# Replacements in an antibody Fv against Lactobacillus acyl carrier protein

Target, acyl carrier protein from Lactobacillus: MKDKLIEILKENLEIDDDTLRTINSKTILFGPLTETGFDSIDAMAYIAGLRREFNIPNDQNITLDNIISIEATTNWLKEKKYAI

Starting Fv, with heavy (HC) and light (LC) chains each numbered sequentially: VH: EVQLVESGGGLVQPGGSLRLSCAASGFTFSRNMIHWVRQAPGKGLEWVASISLKYGITYYADSVKGRFTISADTSKNTAYLQMNSLRAEDTAVYYCARSNSFFMLYWGQGTLVTVSS VL: DIQMTQSPSSLSASVGDRVTITCRASQRVLDLDVFAWYQQKPGKAPKLLIYSATKLQSGVPSRFSGSRSGTDFTLTISSLQPEDFATYYCQQFDLDSGNTFGQGTKVEIK

Backbone model:
Amino acid sequence: MKDKLIEILKENLEIDDDTLRTINSKTILFGPLTETGFDSIDAMAYIAGLRREFNIPNDQNITLDNIISIEATTNWLKEKKYAI
Amino acid sequence: EVQLVESGGGLVQPGGSLRLSCAASGFTFSRNMIHWVRQAPGKGLEWVASISLKYGITYYADSVKGRFTISADTSKNTAYLQMNSLRAEDTAVYYCARSNSFFMLYWGQGTLVTVSS
Amino acid sequence: DIQMTQSPSSLSASVGDRVTITCRASQRVLDLDVFAWYQQKPGKAPKLLIYSATKLQSGVPSRFSGSRSGTDFTLTISSLQPEDFATYYCQQFDLDSGNTFGQGTKVEIK
């Protein structure tokens, strides 16, 4: 799951290699001030990538809490049955 | 220390123009969002405009679309608000704010714009 | 167009009281529910208290908390302190309409 979510980040966000190397499952990806430097436009691009990869319906709300880290995203996808 | 300092406020007649500046220190602009928020005397906060420095994407409140332009010069760590066709209802203290998001974490002290005859 | 209806517009309370401020969005935002609470003291710039509806910003006292239910958002001060005399604003972001602030709630300490 982690590797799949990292690939979604790589495909949908403009990330330098140094930032990418710092990301683990608990890294806070989005927020007022984060080490990743991702902005809210990056968060929207990540959501769009998740919808495509996991076939998430357009009427399913995806909140910042759901995607705040790779661990949070993984847990949410499993809870909603979009991933096994 | 992160600091934002607004400047360029003043008295202007209706229909006039002003350019506000938001100078940043203690951080590098490159992956930030910059926001302008205004507050009329005795009133609440009103969002004006935002820019994603990474993507160059801009957002405007309906009340200012077509009249105001947000921009930035990353080489000077400075954001700008060009205000044209000013109206009396644009009278306010104008704050700039910065974060990695639409959550406005760092705020300047504000600059007063007065639009009156 | 998203409107944020904040209530009450003002309140008076004693030190130690539990204070609750509510904010209602006029419509549900589907993605990236960017919701925050700010504190503003007279003559000062606003300060971020709560982001992502429930998350406490670093350096903010733990007596502040946020919650949400659908389009209803709540800021709670569990035990009001003298330094909490301020005006509080909710804020929401939507891709189509941009940022919207509530009208503000002035908290006065008796």

Every structure and binding effect described here comes from computation, not measurement.

## Trial 1: HC Y55N

Q: How does HC Y55N, in CDR-H2, compare with the starting design, the first incumbent?

A: It is predicted to destabilize the complex. The tyrosine lies against target I41 and D42 and hydrogen-bonds to D42, whereas asparagine makes no lasting contact, probably for lack of reach. Neighboring HC K54 also loses its hold on target E14.

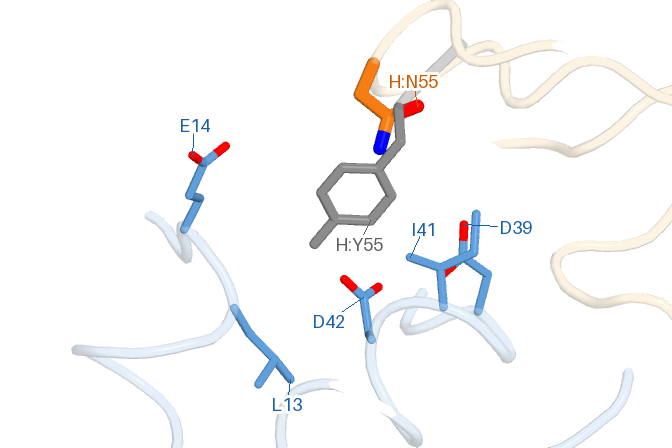
HC Y55N, with the old side chain in gray, the new one in orange, and target residues including E14, I41 and D42 in blue. Here and below, any dashes link polar atoms that lie close in one sampled model; only those that persist from model to model count as bonds in the text.

## Trial 2: HC M33I

Q: What does the branched side chain of HC M33I do in CDR-H1?

A: The prediction is a less stable complex, so the incumbent stays. Both residues touch target D39, but HC Y59 loses contact with target I41. Branching may fit less easily here than a flexible methionine does.

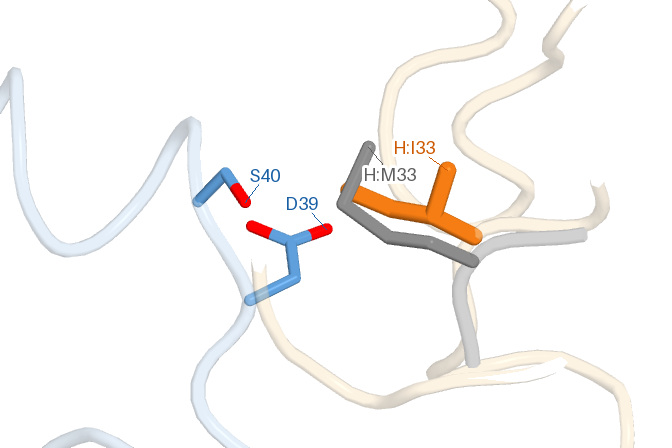
HC M33I beside target D39 and S40.

## Trial 3: LC S52Y

Q: What follows when LC S52Y adds a ring to CDR-L2?

A: This replacement is predicted to destabilize the complex. Tyrosine keeps serine's contact with target L64 and adds a hydrogen bond to target S40, but the backbone of HC F102 loses its own bond to S40. The new bond may come at the expense of a more useful one.

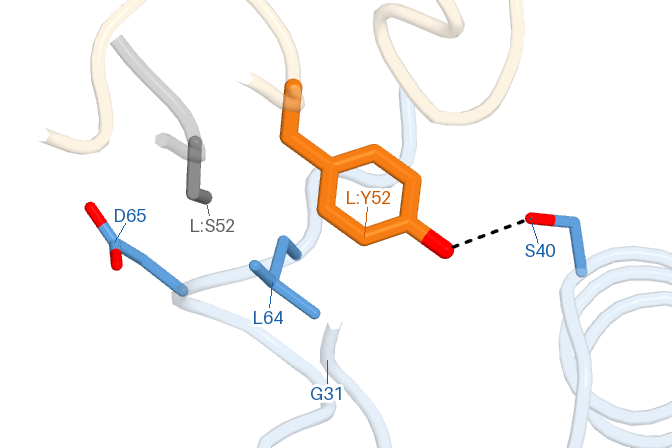
LC S52Y with target G31, S40, L64 and D65.

## Trial 4: LC Y51Q

Q: How does the framework replacement LC Y51Q fare?

A: A large destabilization is predicted. The tyrosine rests against P32 in a target loop, and with glutamine no reliable binding arrangement emerges. Aromatic rings pair well with proline, and a flexible amide is probably a poor substitute.

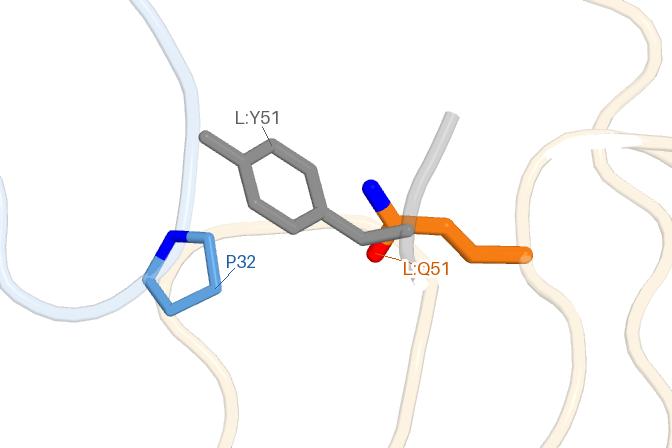
LC Y51Q and target P32.

## Trial 5: LC Y51L

Q: What about a nonpolar side chain at the same position, LC Y51L?

A: It too is predicted to destabilize the complex greatly, and the Fv's placement is again uncertain. Taken together, the two variants suggest that target P32 needs the broad face of a ring here, beyond hydrophobicity alone.

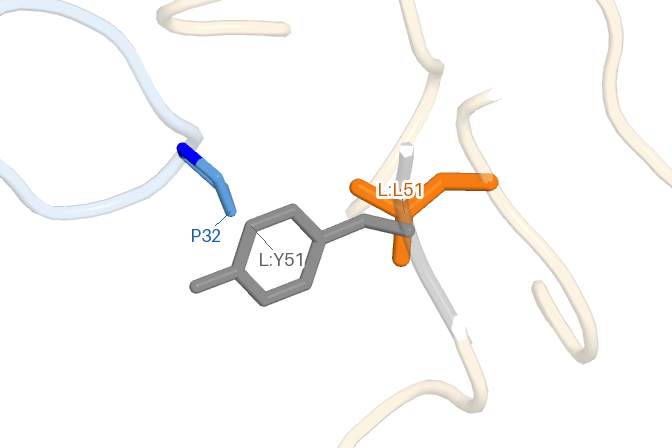
LC Y51L and target P32.

## Trial 6: LC N99W

Q: What is the effect of LC N99W, which puts tryptophan into CDR-L3?

A: It is predicted to stabilize the complex, and this variant becomes the incumbent. Asparagine has no persistent target contact, and tryptophan only grazes target S40. However, HC S101 gains contacts with target F30 and G31, so the large ring may act indirectly by supporting CDR-H3.

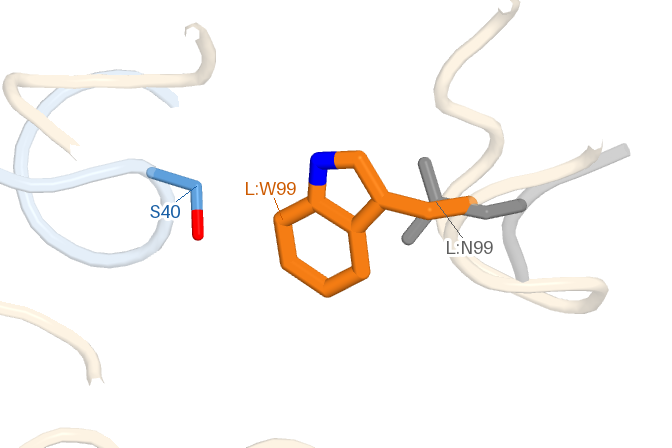
LC N99W near target S40.

## Trial 7: HC M33I

Q: With LC W99 in place, how does HC M33I behave in CDR-H1?

A: This time the predicted destabilization is large. Methionine contacts target D39, while the isoleucine variant cannot be placed on the target with confidence. Both backgrounds favor methionine, perhaps for its slim shape, though the contacts do not explain the greater cost here.

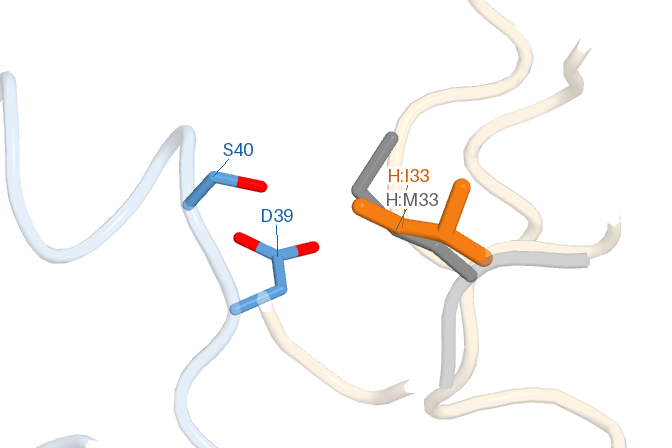
HC M33I with target D39 and S40.

## Trial 8: HC F103Y

Q: HC F103Y adds a hydroxyl to a CDR-H3 ring, with what result?

A: The complex is predicted to lose stability. Either ring touches target P32 and L64, and LC L32 even gains a backbone hydrogen bond with target L64, so the contacts do not account for the loss. One possibility is that the hydroxyl is costly to bury among nonpolar groups.

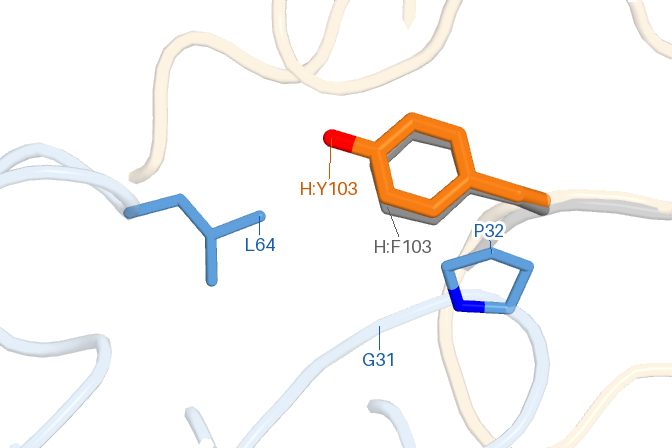
HC F103Y among target G31, P32 and L64.

## Trial 9: HC Y55E

Q: What happens when HC Y55E brings a negative charge to CDR-H2?

A: Glutamate is predicted to destabilize the complex. In the incumbent, tyrosine contacts target E14, D39, I41 and D42 and hydrogen-bonds to D42. Glutamate gives this up and sits near target E14, which probably repels it. Meanwhile, HC R31 trades its salt bridge with target D16 for one with D42.

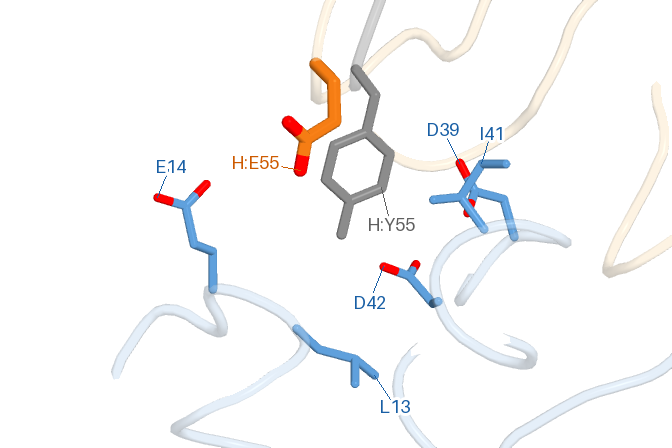
HC Y55E with target E14, D39, I41 and D42.

## Trial 10: HC N100Q

Q: How does HC N100Q, a longer amide in CDR-H3, compare with the incumbent?

A: Predicted stability is essentially unchanged, and asparagine is retained. It touches target P32 and hydrogen-bonds to that residue's backbone. Glutamine instead touches target L33, hydrogen-bonds to T34 and pairs backbones with S40. The two sets of contacts seem to be worth about the same.

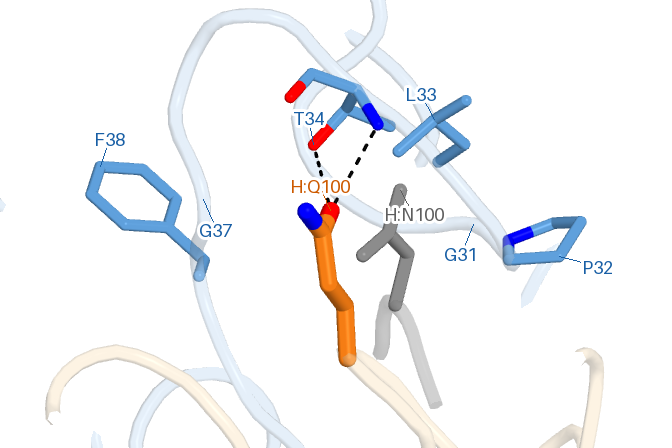
HC N100Q along the target loop containing P32, L33 and T34.

## Trial 11: HC R31E

Q: What comes of reversing a CDR-H1 charge with HC R31E?

A: The reversal is predicted to destabilize the complex. Both side chains meet target G37, but only arginine forms a salt bridge with target D16. Losing that charge pair likely outweighs a new contact between HC N100 and target T34.

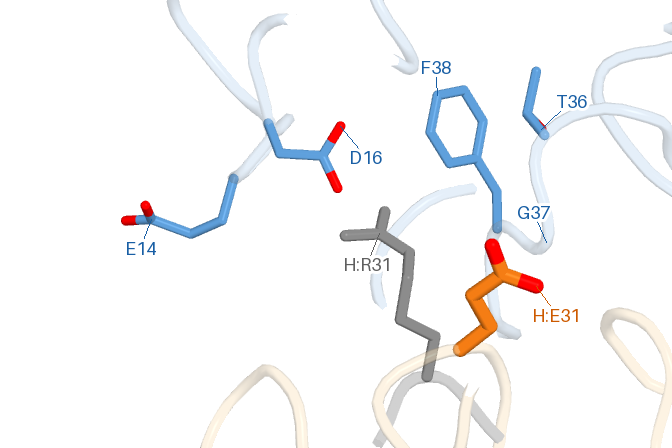
HC R31E near target E14, D16 and G37.

## Trial 12: HC F103L

Q: How does the complex respond to HC F103L, an aliphatic replacement in CDR-H3?

A: It is predicted to be strongly destabilized. Phenylalanine spans target P32 and L64, whereas leucine reaches only P32. The ring's value appears to lie in bridging two nonpolar residues from separate parts of the target.

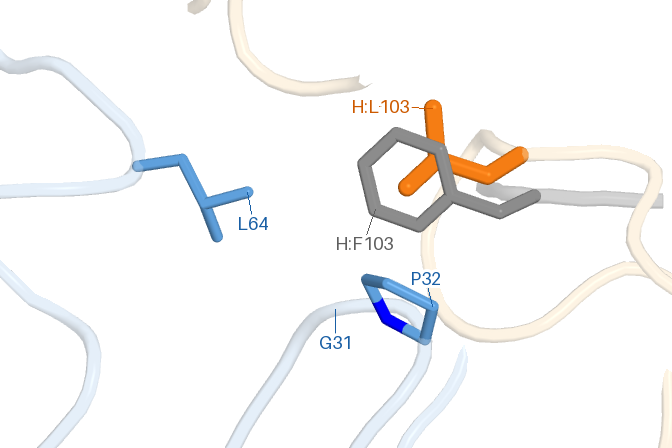
HC F103L with target G31, P32 and L64.

## Trial 13: HC S101I

Q: What does HC S101I do by making a CDR-H3 position hydrophobic?

A: Destabilization is the predicted result. Serine touches target F30 and G31 and hydrogen-bonds to the backbone at G31 and F38. Isoleucine still touches F30 and G31 and adds target D39, but the hydrogen bonds disappear. A small hydroxyl side chain probably suits this exposed backbone better than extra bulk.

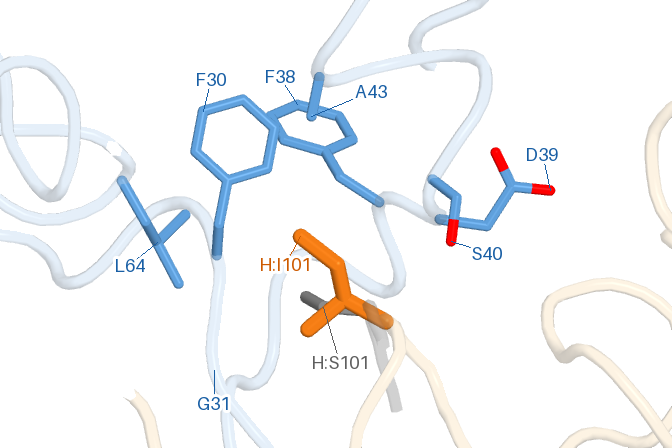
HC S101I beside target F30, G31, F38 and D39.

## Trial 14: LC L95Y

Q: What is the outcome of LC L95Y in CDR-L3?

A: Tyrosine is predicted to stabilize the complex and joins LC W99 in the incumbent. Like leucine, it lies against target M44, and a ring may be a better partner for methionine's polarizable sulfur. The benefit could also be indirect: HC M33 gains contact with target S40, and HC N100 gains contact with target L33 and a backbone hydrogen bond with P32.

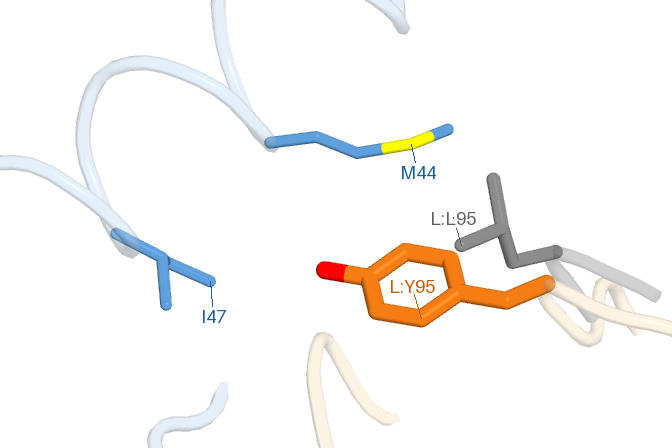
LC L95Y with target M44 and I47.

## Trial 15: HC F103S

Q: How does a small polar residue fare in CDR-H3 with HC F103S?

A: It is predicted to destabilize the complex severely. Phenylalanine covers target G31, P32 and L64, while serine scarcely reaches P32. HC M33, Y55 and Y59 also lose contacts. All three replacements at this position are consistent with a preference for a large, wholly nonpolar ring.

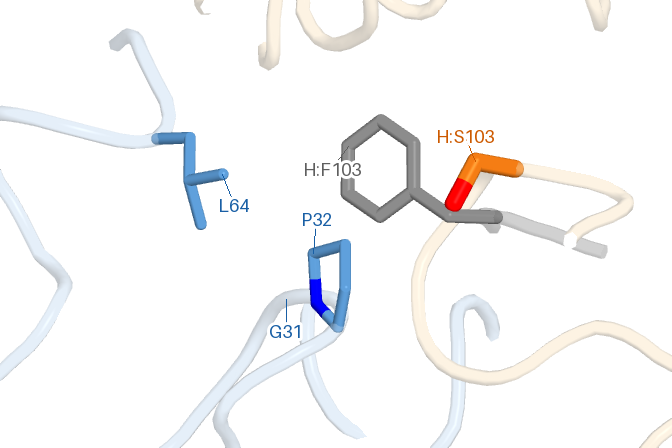
HC F103S with target G31, P32 and L64.

## Trial 16: HC S52I

Q: What results from HC S52I in CDR-H2?

A: A sharp loss of stability is predicted. Serine hydrogen-bonds to target D39, and the isoleucine variant yields no dependable bound structure. A plausible cause is that isoleucine crowds the carboxylate while offering it no hydrogen bond.

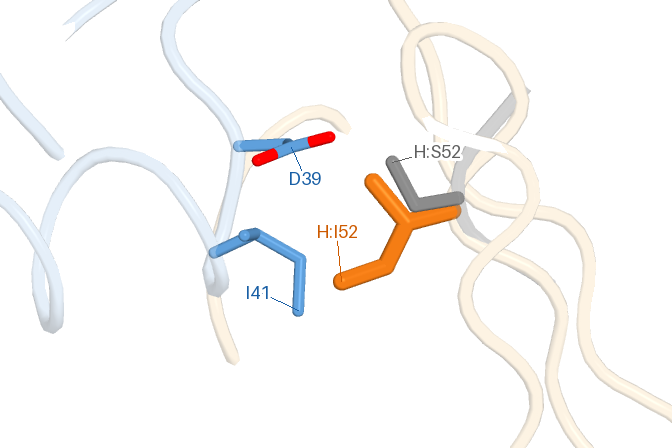
HC S52I, laid onto the earlier design's pose, with target D39 and I41.

## Trial 17: LC G98R

Q: What happens when LC G98R introduces arginine into CDR-L3?

A: The replacement is predicted to stabilize the complex and is carried forward. Neither residue makes a sustained target contact, so no direct interaction explains the gain. Elsewhere, HC R31 and N32 settle against target G37, with N32 adding a backbone hydrogen bond, while HC R31, M33 and K54 lose contacts with target T36, S40 and D42, respectively. Arginine might restrict the loop's motion or attract the acidic target from a distance.

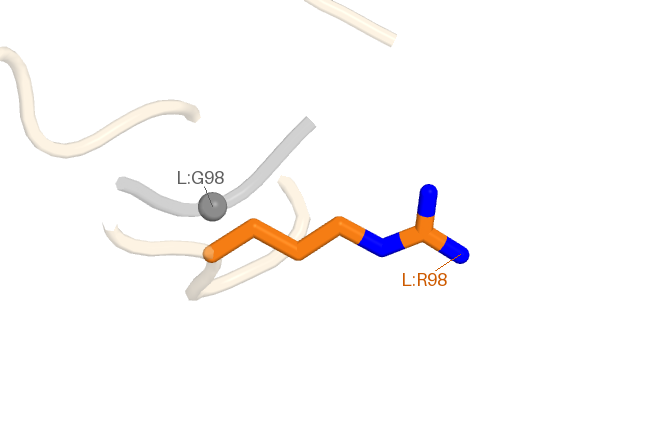
LC G98R, with no target residue close enough to be drawn.

## The design with LC L95Y, G98R and N99W

The best design carries these three CDR-L3 replacements and is predicted to form a far more stable complex than the starting Fv, with a confidently modelled interface.

Final sequence: VH: EVQLVESGGGLVQPGGSLRLSCAASGFTFSRNMIHWVRQAPGKGLEWVASISLKYGITYYADSVKGRFTISADTSKNTAYLQMNSLRAEDTAVYYCARSNSFFMLYWGQGTLVTVSS VL: DIQMTQSPSSLSASVGDRVTITCRASQRVLDLDVFAWYQQKPGKAPKLLIYSATKLQSGVPSRFSGSRSGTDFTLTISSLQPEDFATYYCQQFDYDSRWTFGQGTKVEIK

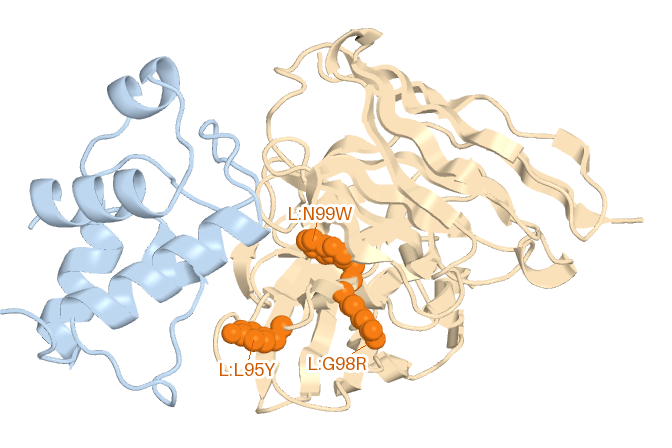
The whole final complex, with the target in pale blue, the binder in pale orange and the side chains that differ from the start as orange spheres.

## What this target wants from a binder

The predictions favor aromatic rings around target P32: tyrosine at LC 51, and phenylalanine at HC 103, which also reaches target L64. Nearby, they favor serine at HC 101 to hydrogen-bond to the target loop's backbone, while HC 100 accepts either asparagine or glutamine.

For the target's acidic residues, they favor hydrogen-bond donors and positive charge: HC R31 for D16, HC S52 for D39, and HC Y55 for E14 and D42. Methionine is preferred to isoleucine at HC 33, beside target D39. Modelled salt bridges also join HC K54 to target D42, LC K55 to target D65 and LC D31 to target R51, though no trial tests them.

In CDR-L3, the predictions favor the larger LC Y95, R98 and W99. None holds a steady target contact in the final model, so they may work by shaping the surrounding interface.

The predictions argue against removing the rings at target P32, adding a hydroxyl at HC 103, placing glutamate at HC 31 or 55, shortening HC Y55, and putting bulky residues in place of HC S52, HC S101 or LC S52.